Student: The target is a bacterial DUF433 domain-containing protein, possibly just one domain of it. What is the site like?

Tutor: It is mostly helical, with a few loop residues. All the structures and outcomes we discuss are computed, and none is measured.

Student: The target sequence is: MNNSIVTIDPDIQSGIPVFTGTRVPIKSFFDYISTGESIETYLQDYPYVNKEQIYSLIAFLGNWFEKSTHTFLNENPA

The starting design, a 76-residue minibinder, is: SPAAVRAEAEELARRYREIGARLEARIARGEASPELVEHASMARILANLLEREPEELRDTIRNYREAAERFERFLR

In silico complex, binder last:
Amino acid sequence: MNNSIVTIDPDIQSGIPVFTGTRVPIKSFFDYISTGESIETYLQDYPYVNKEQIYSLIAFLGNWFEKSTHTFLNENPA
Amino acid sequence: SPAAVRAEAEELARRYREIGARLEARIARGEASPELVEHASMARILANLLEREPEELRDTIRNYREAAERFERFLR
């Protein structure tokens, strides 16, 4: 799943995860969003990243976050 | 309805800001773990996305809501 959105390759940014087909670290997207910037502003500043990659990452995060939360908190079921 | 989706996203954004703040407080008290730090960071990011891009999150709002409920129970 992640290989279609995110690439981890030691020859690209020293193995930092990047958007597939680019040298742009996915951390840059999270940094923009965490400071309150819009997806549109991010895409203007990083034009090699496309909107579909961003939306796929967001969808992946939703599924990952729900599953990770369930696993992390399972020791304290309601 | 589109108005109901936006209202849910706005409420969920407020919930994630609270979740993030409480996780960050635990981290500040020395309760840090990789999972806690990751979830605190993601809570802030999700709050920002829900506030600014609610329609782009429409299809995953249920997942974020369910996770928020689990965190809120954990943080009680």
């Amino acid at each position: 799943m992640n290989n279609s959105i995110v690439t981890i390759d030691p020859d690209i940014q020293s193995g930092i995860p990047v958007f597939t087909g680019t040298r742009v670290p996915i951390k840059s997207f999270f940094d923009y969003i965490s400071t309150g910037e819009s997806i549109e502003t991010y895409l203007q500043d990083y034009p090699y990243v496309n909107k579909e990659q961003i939306y796929s990452l967001i969808a992946f995060l939703g599924n990952w976050f729900e599953k990770s939360t369930h696993t992390f908190l399972n020791e304290n079921p309601a | 309805s589109p108005a109901a989706v936006r209202a849910e996203a706005e409420e969920l954004a407020r919930r994630y800001r609270e979740i993030g703040a409480r996780l960050e407080a635990r981290i500040a008290r020395g309760e840090a773990s990789p999972e806690l730090v990751e979830h605190a960071s993601m809570a802030r990011i999700l709050a920002n996305l829900l506030e600014r891009e609610p329609e782009e999150l429409r299809d995953t709002i249920r997942n974020y809501r369910e996770a928020a409920e689990r965190f809120e129970r954990f943080l009680r």

The first mutant takes binder Glu38 to Phe, in helix 2. What happens?

Tutor: The start has no reliable pose, so its residues have no contacts to compare. The predicted effect is neutral, and the start remains the current lead. Phe38 rests against target Trp64, but that aromatic contact seems insufficient alone.

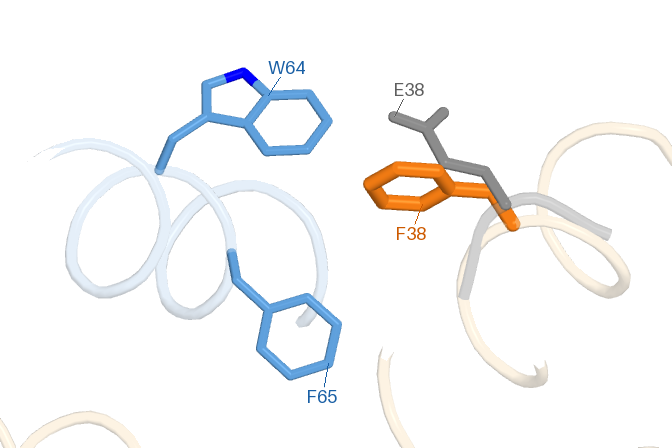
Binder Glu38 to Phe near target Trp64 and Phe65, with the old side chain gray, the new one orange and target residues blue. Each close-up shows one of several predicted models, with close polar atoms joined by dashes; some don't hold up in repeat predictions, and the text doesn't count them.

Student: What about His39 to Ile with Leu46 to Phe, in the same binder helix?

Tutor: The pair comes out about level in the prediction and is not kept. Ile39 meets target Phe65 and Phe72, and Phe46 meets target Leu61 and Phe65. These contacts don't explain the lack of gain.

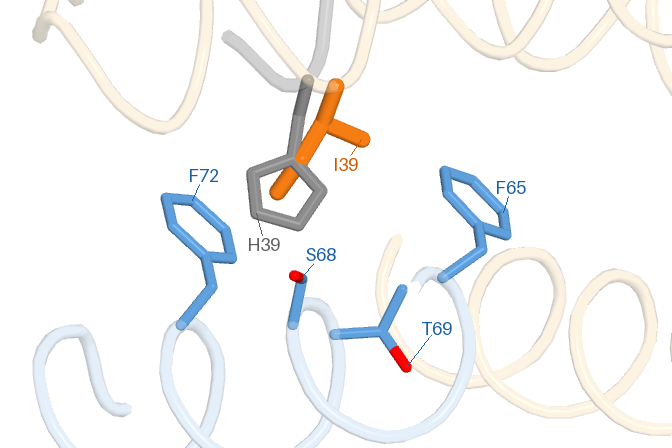
Binder His39 to Ile, with target Phe65, Ser68, Thr69 and Phe72.

Student: And binder Leu36 to Pro with Arg44 to Gln, also in helix 2?

Tutor: This mutant is less likely to bind than the start, by the model. It has no dependable pose either. Proline may disturb the helix, but the replacements cannot be judged separately.

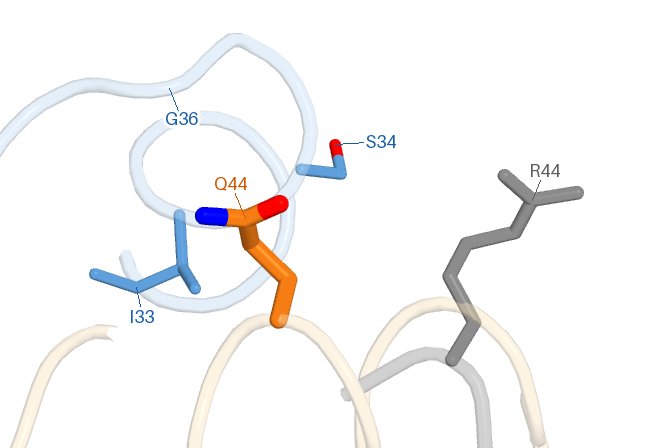
Binder Arg44 to Gln near target Ile33, Ser34 and Gly36, with the old binder laid onto the new pose.

Student: Suppose binder Asn48 goes to Val in helix 2, and Ala67 to Asn in helix 3.

Tutor: That is computed to be unfavorable, and the placement stays uncertain. Valine and asparagine are both mediocre helix formers, so giving up alanine in particular could matter.

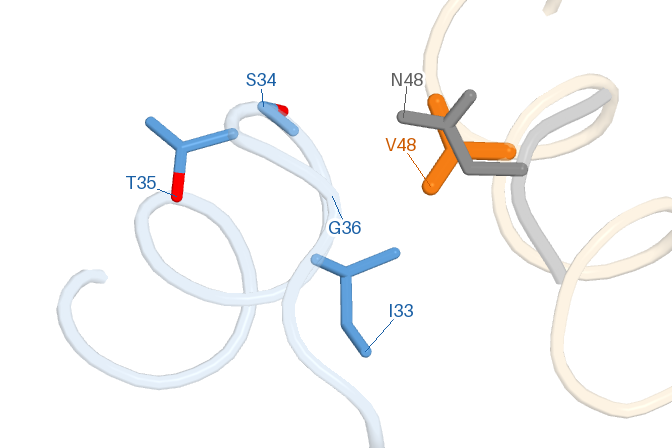
Binder Asn48 to Val beside target Ile33, Ser34, Thr35 and Gly36.

Student: How do Leu49 to Phe and Arg52 to His fare, at the end of binder helix 2?

Tutor: They come out behind in the prediction, so the start is still the current lead. With no trustworthy pose, contacts offer no explanation.

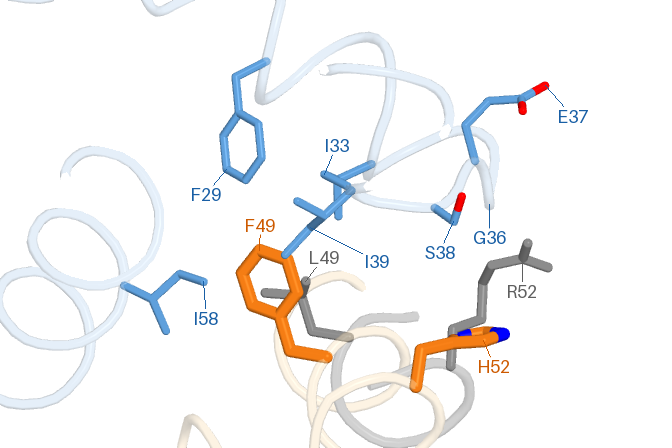
Binder Leu49 to Phe and Arg52 to His, with target Ile33, Gly36, Ile39 and Ile58.

Student: What of Arg70 to Ala with Phe71 to Met, in binder helix 3?

Tutor: The predicted effect is positive, and this becomes the current lead. There is now a defined pose: Met71 lies against target Thr69, while Ala70 only grazes target Thr69, His70 and Leu73. Removing a long charged side chain may let the helix settle closer, though flexible methionine could contribute too.

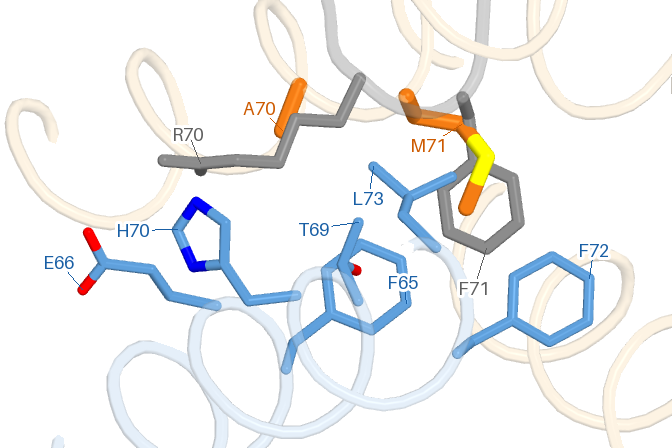
Binder Arg70 to Ala and Phe71 to Met, with target Phe65, Thr69, His70, Phe72 and Leu73.

Student: In that helix, what does binder Glu66 to Arg do?

Tutor: The binder's glutamate sits close to the target's own Glu66, putting two negative charges together. The replacement is predicted to stabilize the complex and joins the current lead. Arg66 forms a salt bridge with target Glu66, so repulsion probably turns into attraction. Elsewhere, binder His39 gains contact with target Trp64, binder Met42 reaches target Phe30, and binder Asn63 hydrogen-bonds to target Asn63.

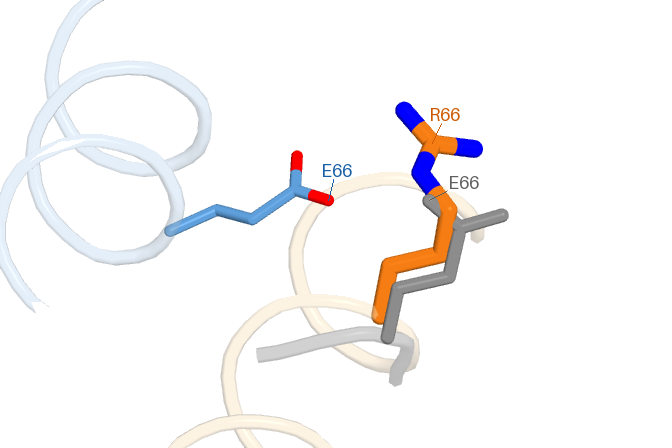
Binder Glu66 to Arg, with target Glu66.

Student: And binder Phe74 to Leu, near the end of helix 3?

Tutor: Phe74 leans on target Phe72 and Leu73. The mutant comes out behind in the prediction. Leucine touches target Thr69 and Leu73 but misses Phe72, and binder His39 loses target Trp64. The larger aromatic ring likely covers this patch better.

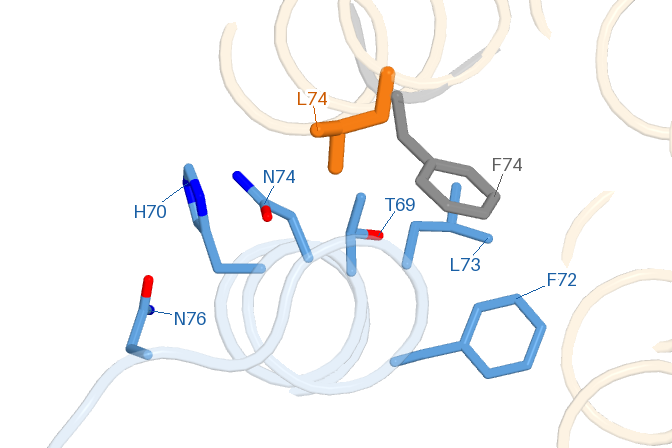
Binder Phe74 to Leu, with target Thr69, Phe72 and Leu73.

Student: What if binder Ala70 goes back to Arg?

Tutor: In the current lead, Ala70 nestles against target Thr69. The reversal is computed to be strongly unfavorable. Arg70 makes a salt bridge with target Glu66 and touches target His70, yet binder His39 loses target Trp64 and Phe72, and binder Met42 also loses that tryptophan. The bulkier residue probably shifts the binder, sacrificing more packing than a salt bridge repays.

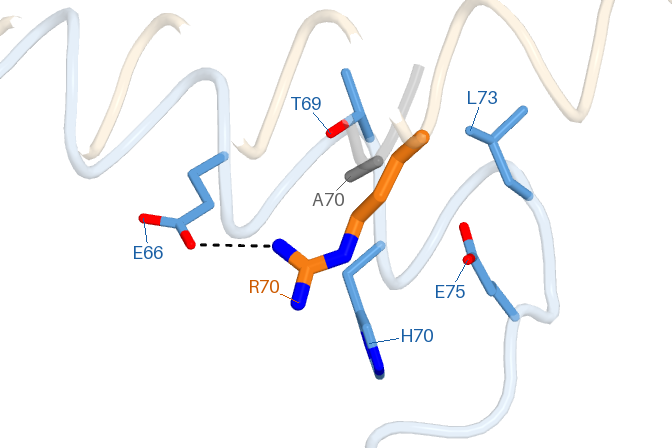
Binder Ala70 to Arg, with target Glu66, Thr69 and His70.

Student: In binder helix 2, how about Leu36 to Met with Leu49 to Lys?

Tutor: Leu36 touches target Phe72, and Leu49 sits against target Ile33 and Ile58. By the model, this mutant is far less likely to bind. No reliable pose remains. A charge among those isoleucines is a plausible cause, although the methionine cannot be cleared.

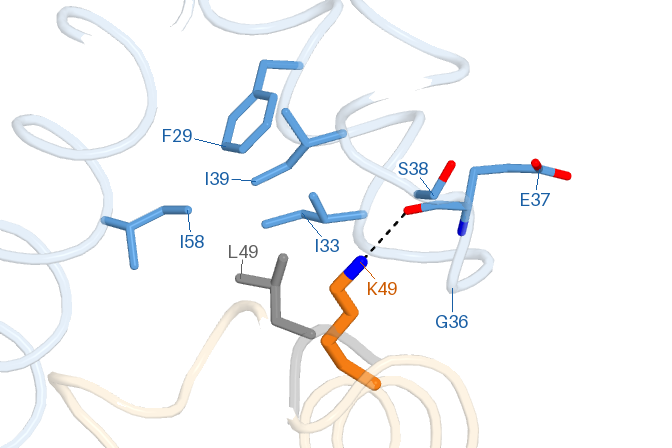
Binder Leu49 to Lys, with target Phe29, Ile33, Ile39 and Ile58.

Student: And binder His39 to Glu together with Ala70 to Arg?

Tutor: His39 lies among target Trp64, Phe65, Ser68 and Phe72, hydrogen-bonding to the serine, while Ala70 meets target Thr69. The predicted effect is strongly negative, and the binder can no longer be placed with confidence. Arg70 is already very costly alone, so the glutamate's share is unclear, though a carboxylate probably suits those aromatic neighbors poorly.

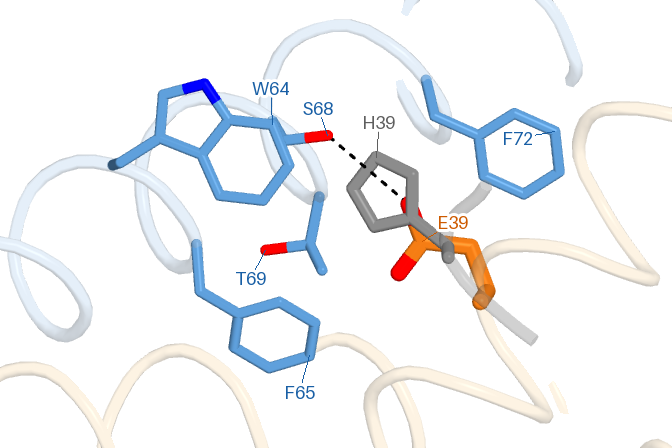
Binder His39 to Glu, with target Trp64, Phe65, Ser68 and Phe72.

Student: What about binder Leu49 to Gln, plus Glu53 to Ile in the loop after helix 2?

Tutor: Leu49 contacts target Ile33 and Ile58, and Glu53 touches target Ile39 and hydrogen-bonds to its backbone. The pair is predicted to destabilize the complex greatly, leaving no clear pose. Glutamine brings a polar group to a greasy patch, and isoleucine's side chain cannot hydrogen-bond. Either could be responsible.

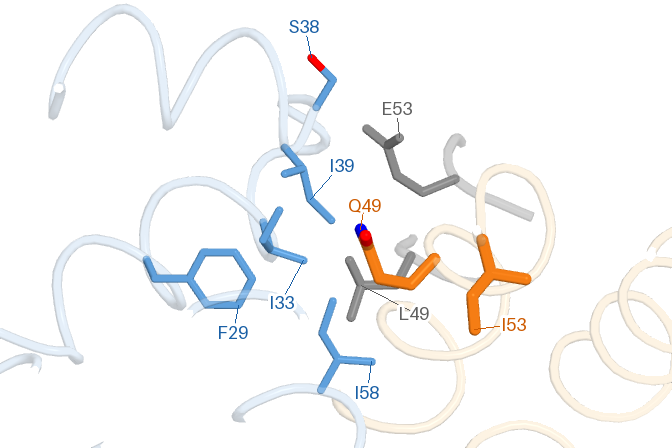
Binder Leu49 to Gln and Glu53 to Ile, with target Ile33, Ser38, Ile39 and Ile58.

Student: How does binder Asn48 to Met with Met71 to Ala compare?

Tutor: Asn48 hydrogen-bonds to the backbone of target Ile33 and Ser34, and Met71 touches target Phe65, Thr69 and Phe72. The prediction is essentially unchanged, so the current lead stays. Met48 packs against the same two residues in place of bonding to them, and Ala71 keeps only target Phe65. Binder His39 gains target Thr69, while binder Asn63 gains target Gly62 and a hydrogen bond to the backbone of target Ala59. Gains and losses may cancel.

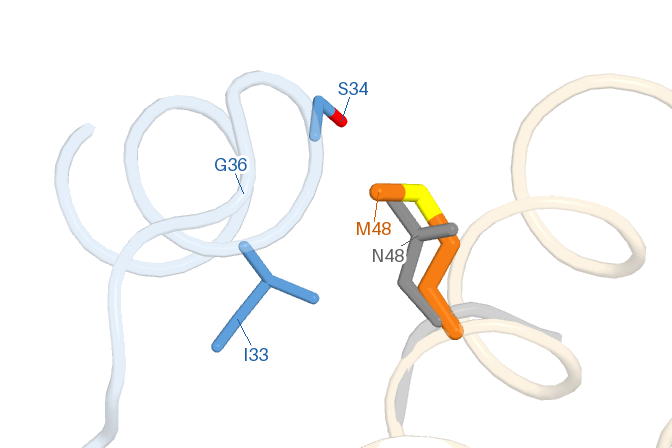
Binder Asn48 to Met, with target Ile33, Ser34 and Gly36.

Student: And Glu53 to Asn alone, in the binder's loop?

Tutor: Glu53 has that contact and backbone hydrogen bond with target Ile39. The mutant comes out far ahead in the prediction and becomes the current lead. Asn53 keeps both interactions. Binder Asn63 picks up target Gly62 and the backbone bond to target Ala59, while binder Met42 loses target Phe30. The previous mutant has the same Asn63 gains without benefit, so the contacts don't explain an effect this large. Perhaps a shorter, uncharged side chain sits more comfortably against the target backbone.

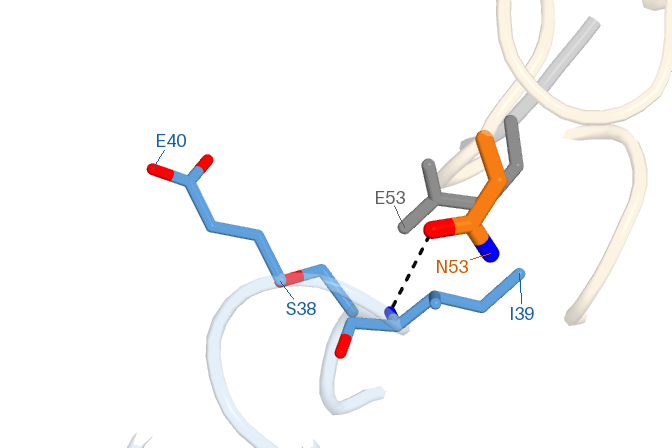
Binder Glu53 to Asn, with target Ser38, Ile39 and Glu40.

Student: What follows from binder His39 to Phe with Asn53 to Asp?

Tutor: His39 still bonds to target Ser68 amid the aromatic rings, and Asn53 holds target Ile39. This pair is computed to be highly unfavorable. Phe39 touches target Phe65, Ser68, Thr69 and Phe72, but loses Trp64 and the hydrogen bond. Asp53 keeps the interactions with target Ile39 and adds target Ser38. Binder Met42 loses target Leu61 and Trp64, and binder Ala43 loses target Phe65. New hydrogen bonds, from binder Glu56 to target Tyr55 and from binder Tyr64 to the backbone of target Gly62, apparently don't compensate. The cause could be looser helix 2 packing, the negative charge returning to the loop, or both.

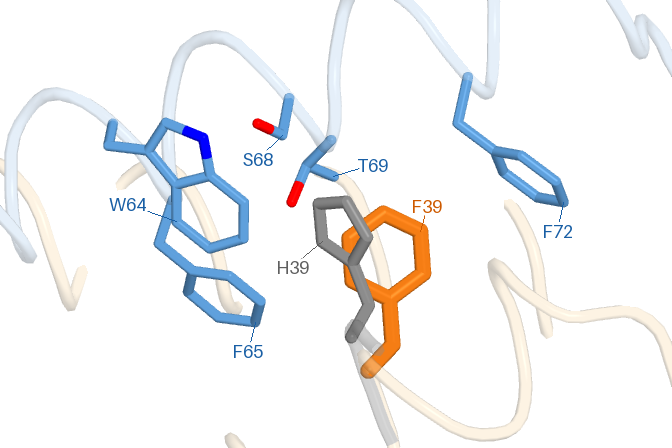
Binder His39 to Phe, with target Trp64, Phe65, Ser68, Thr69 and Phe72.

Student: And binder Leu49 to Asp?

Tutor: Leu49 now lies against target Ile33, Ile39 and Ile58. The mutant falls far behind in the prediction and has no credible pose. Aspartate likely removes nonpolar packing while burying a charge. This single replacement supports the suspicion about lysine and glutamine here.

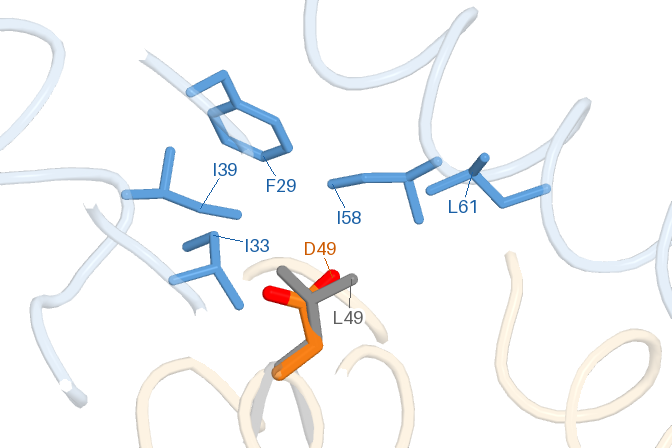
Binder Leu49 to Asp near target Ile33, Ile39 and Ile58, with the mutant laid onto the earlier design's pose.

Student: Which design is best overall?

Tutor: The one carrying binder Arg70 to Ala, Phe71 to Met, Glu66 to Arg and Glu53 to Asn. By the model, it is far more likely to bind than the start, and its interface is confidently predicted.

Its sequence is: SPAAVRAEAEELARRYREIGARLEARIARGEASPELVEHASMARILANLLERNPEELRDTIRNYRRAAEAMERFLR

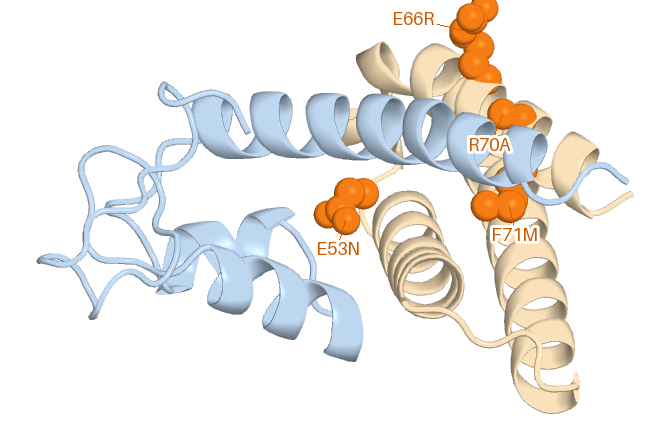
The whole final complex, with the target pale blue, the binder pale orange and side chains that differ from the start as orange spheres.

Student: So what does this target want from a binder?

Tutor: The predictions favor a nonpolar face on helices 2 and 3. Binder Leu49 fits among target Ile33, Ile39 and Ile58, binder Met42 and Leu46 cover target Leu61 and Phe65, and binder Phe74 suits target Phe72 and Leu73 better than leucine does. Binder His39 combines aromatic packing with a hydrogen bond to target Ser68, though it is never replaced alone.

Around that face, they favor neutral Asn53 on the binder beside the backbone of target Ile39, positive Arg66 opposite target Glu66, and small Ala70 against target Thr69. Binder positions 48 and 71 look more tolerant, judging from one paired replacement.

On the binder, they argue against charged or polar side chains at 49, glutamate at 53 or 66, and bulky arginine at 70, where a new salt bridge comes at the expense of packing on the target's aromatic rings.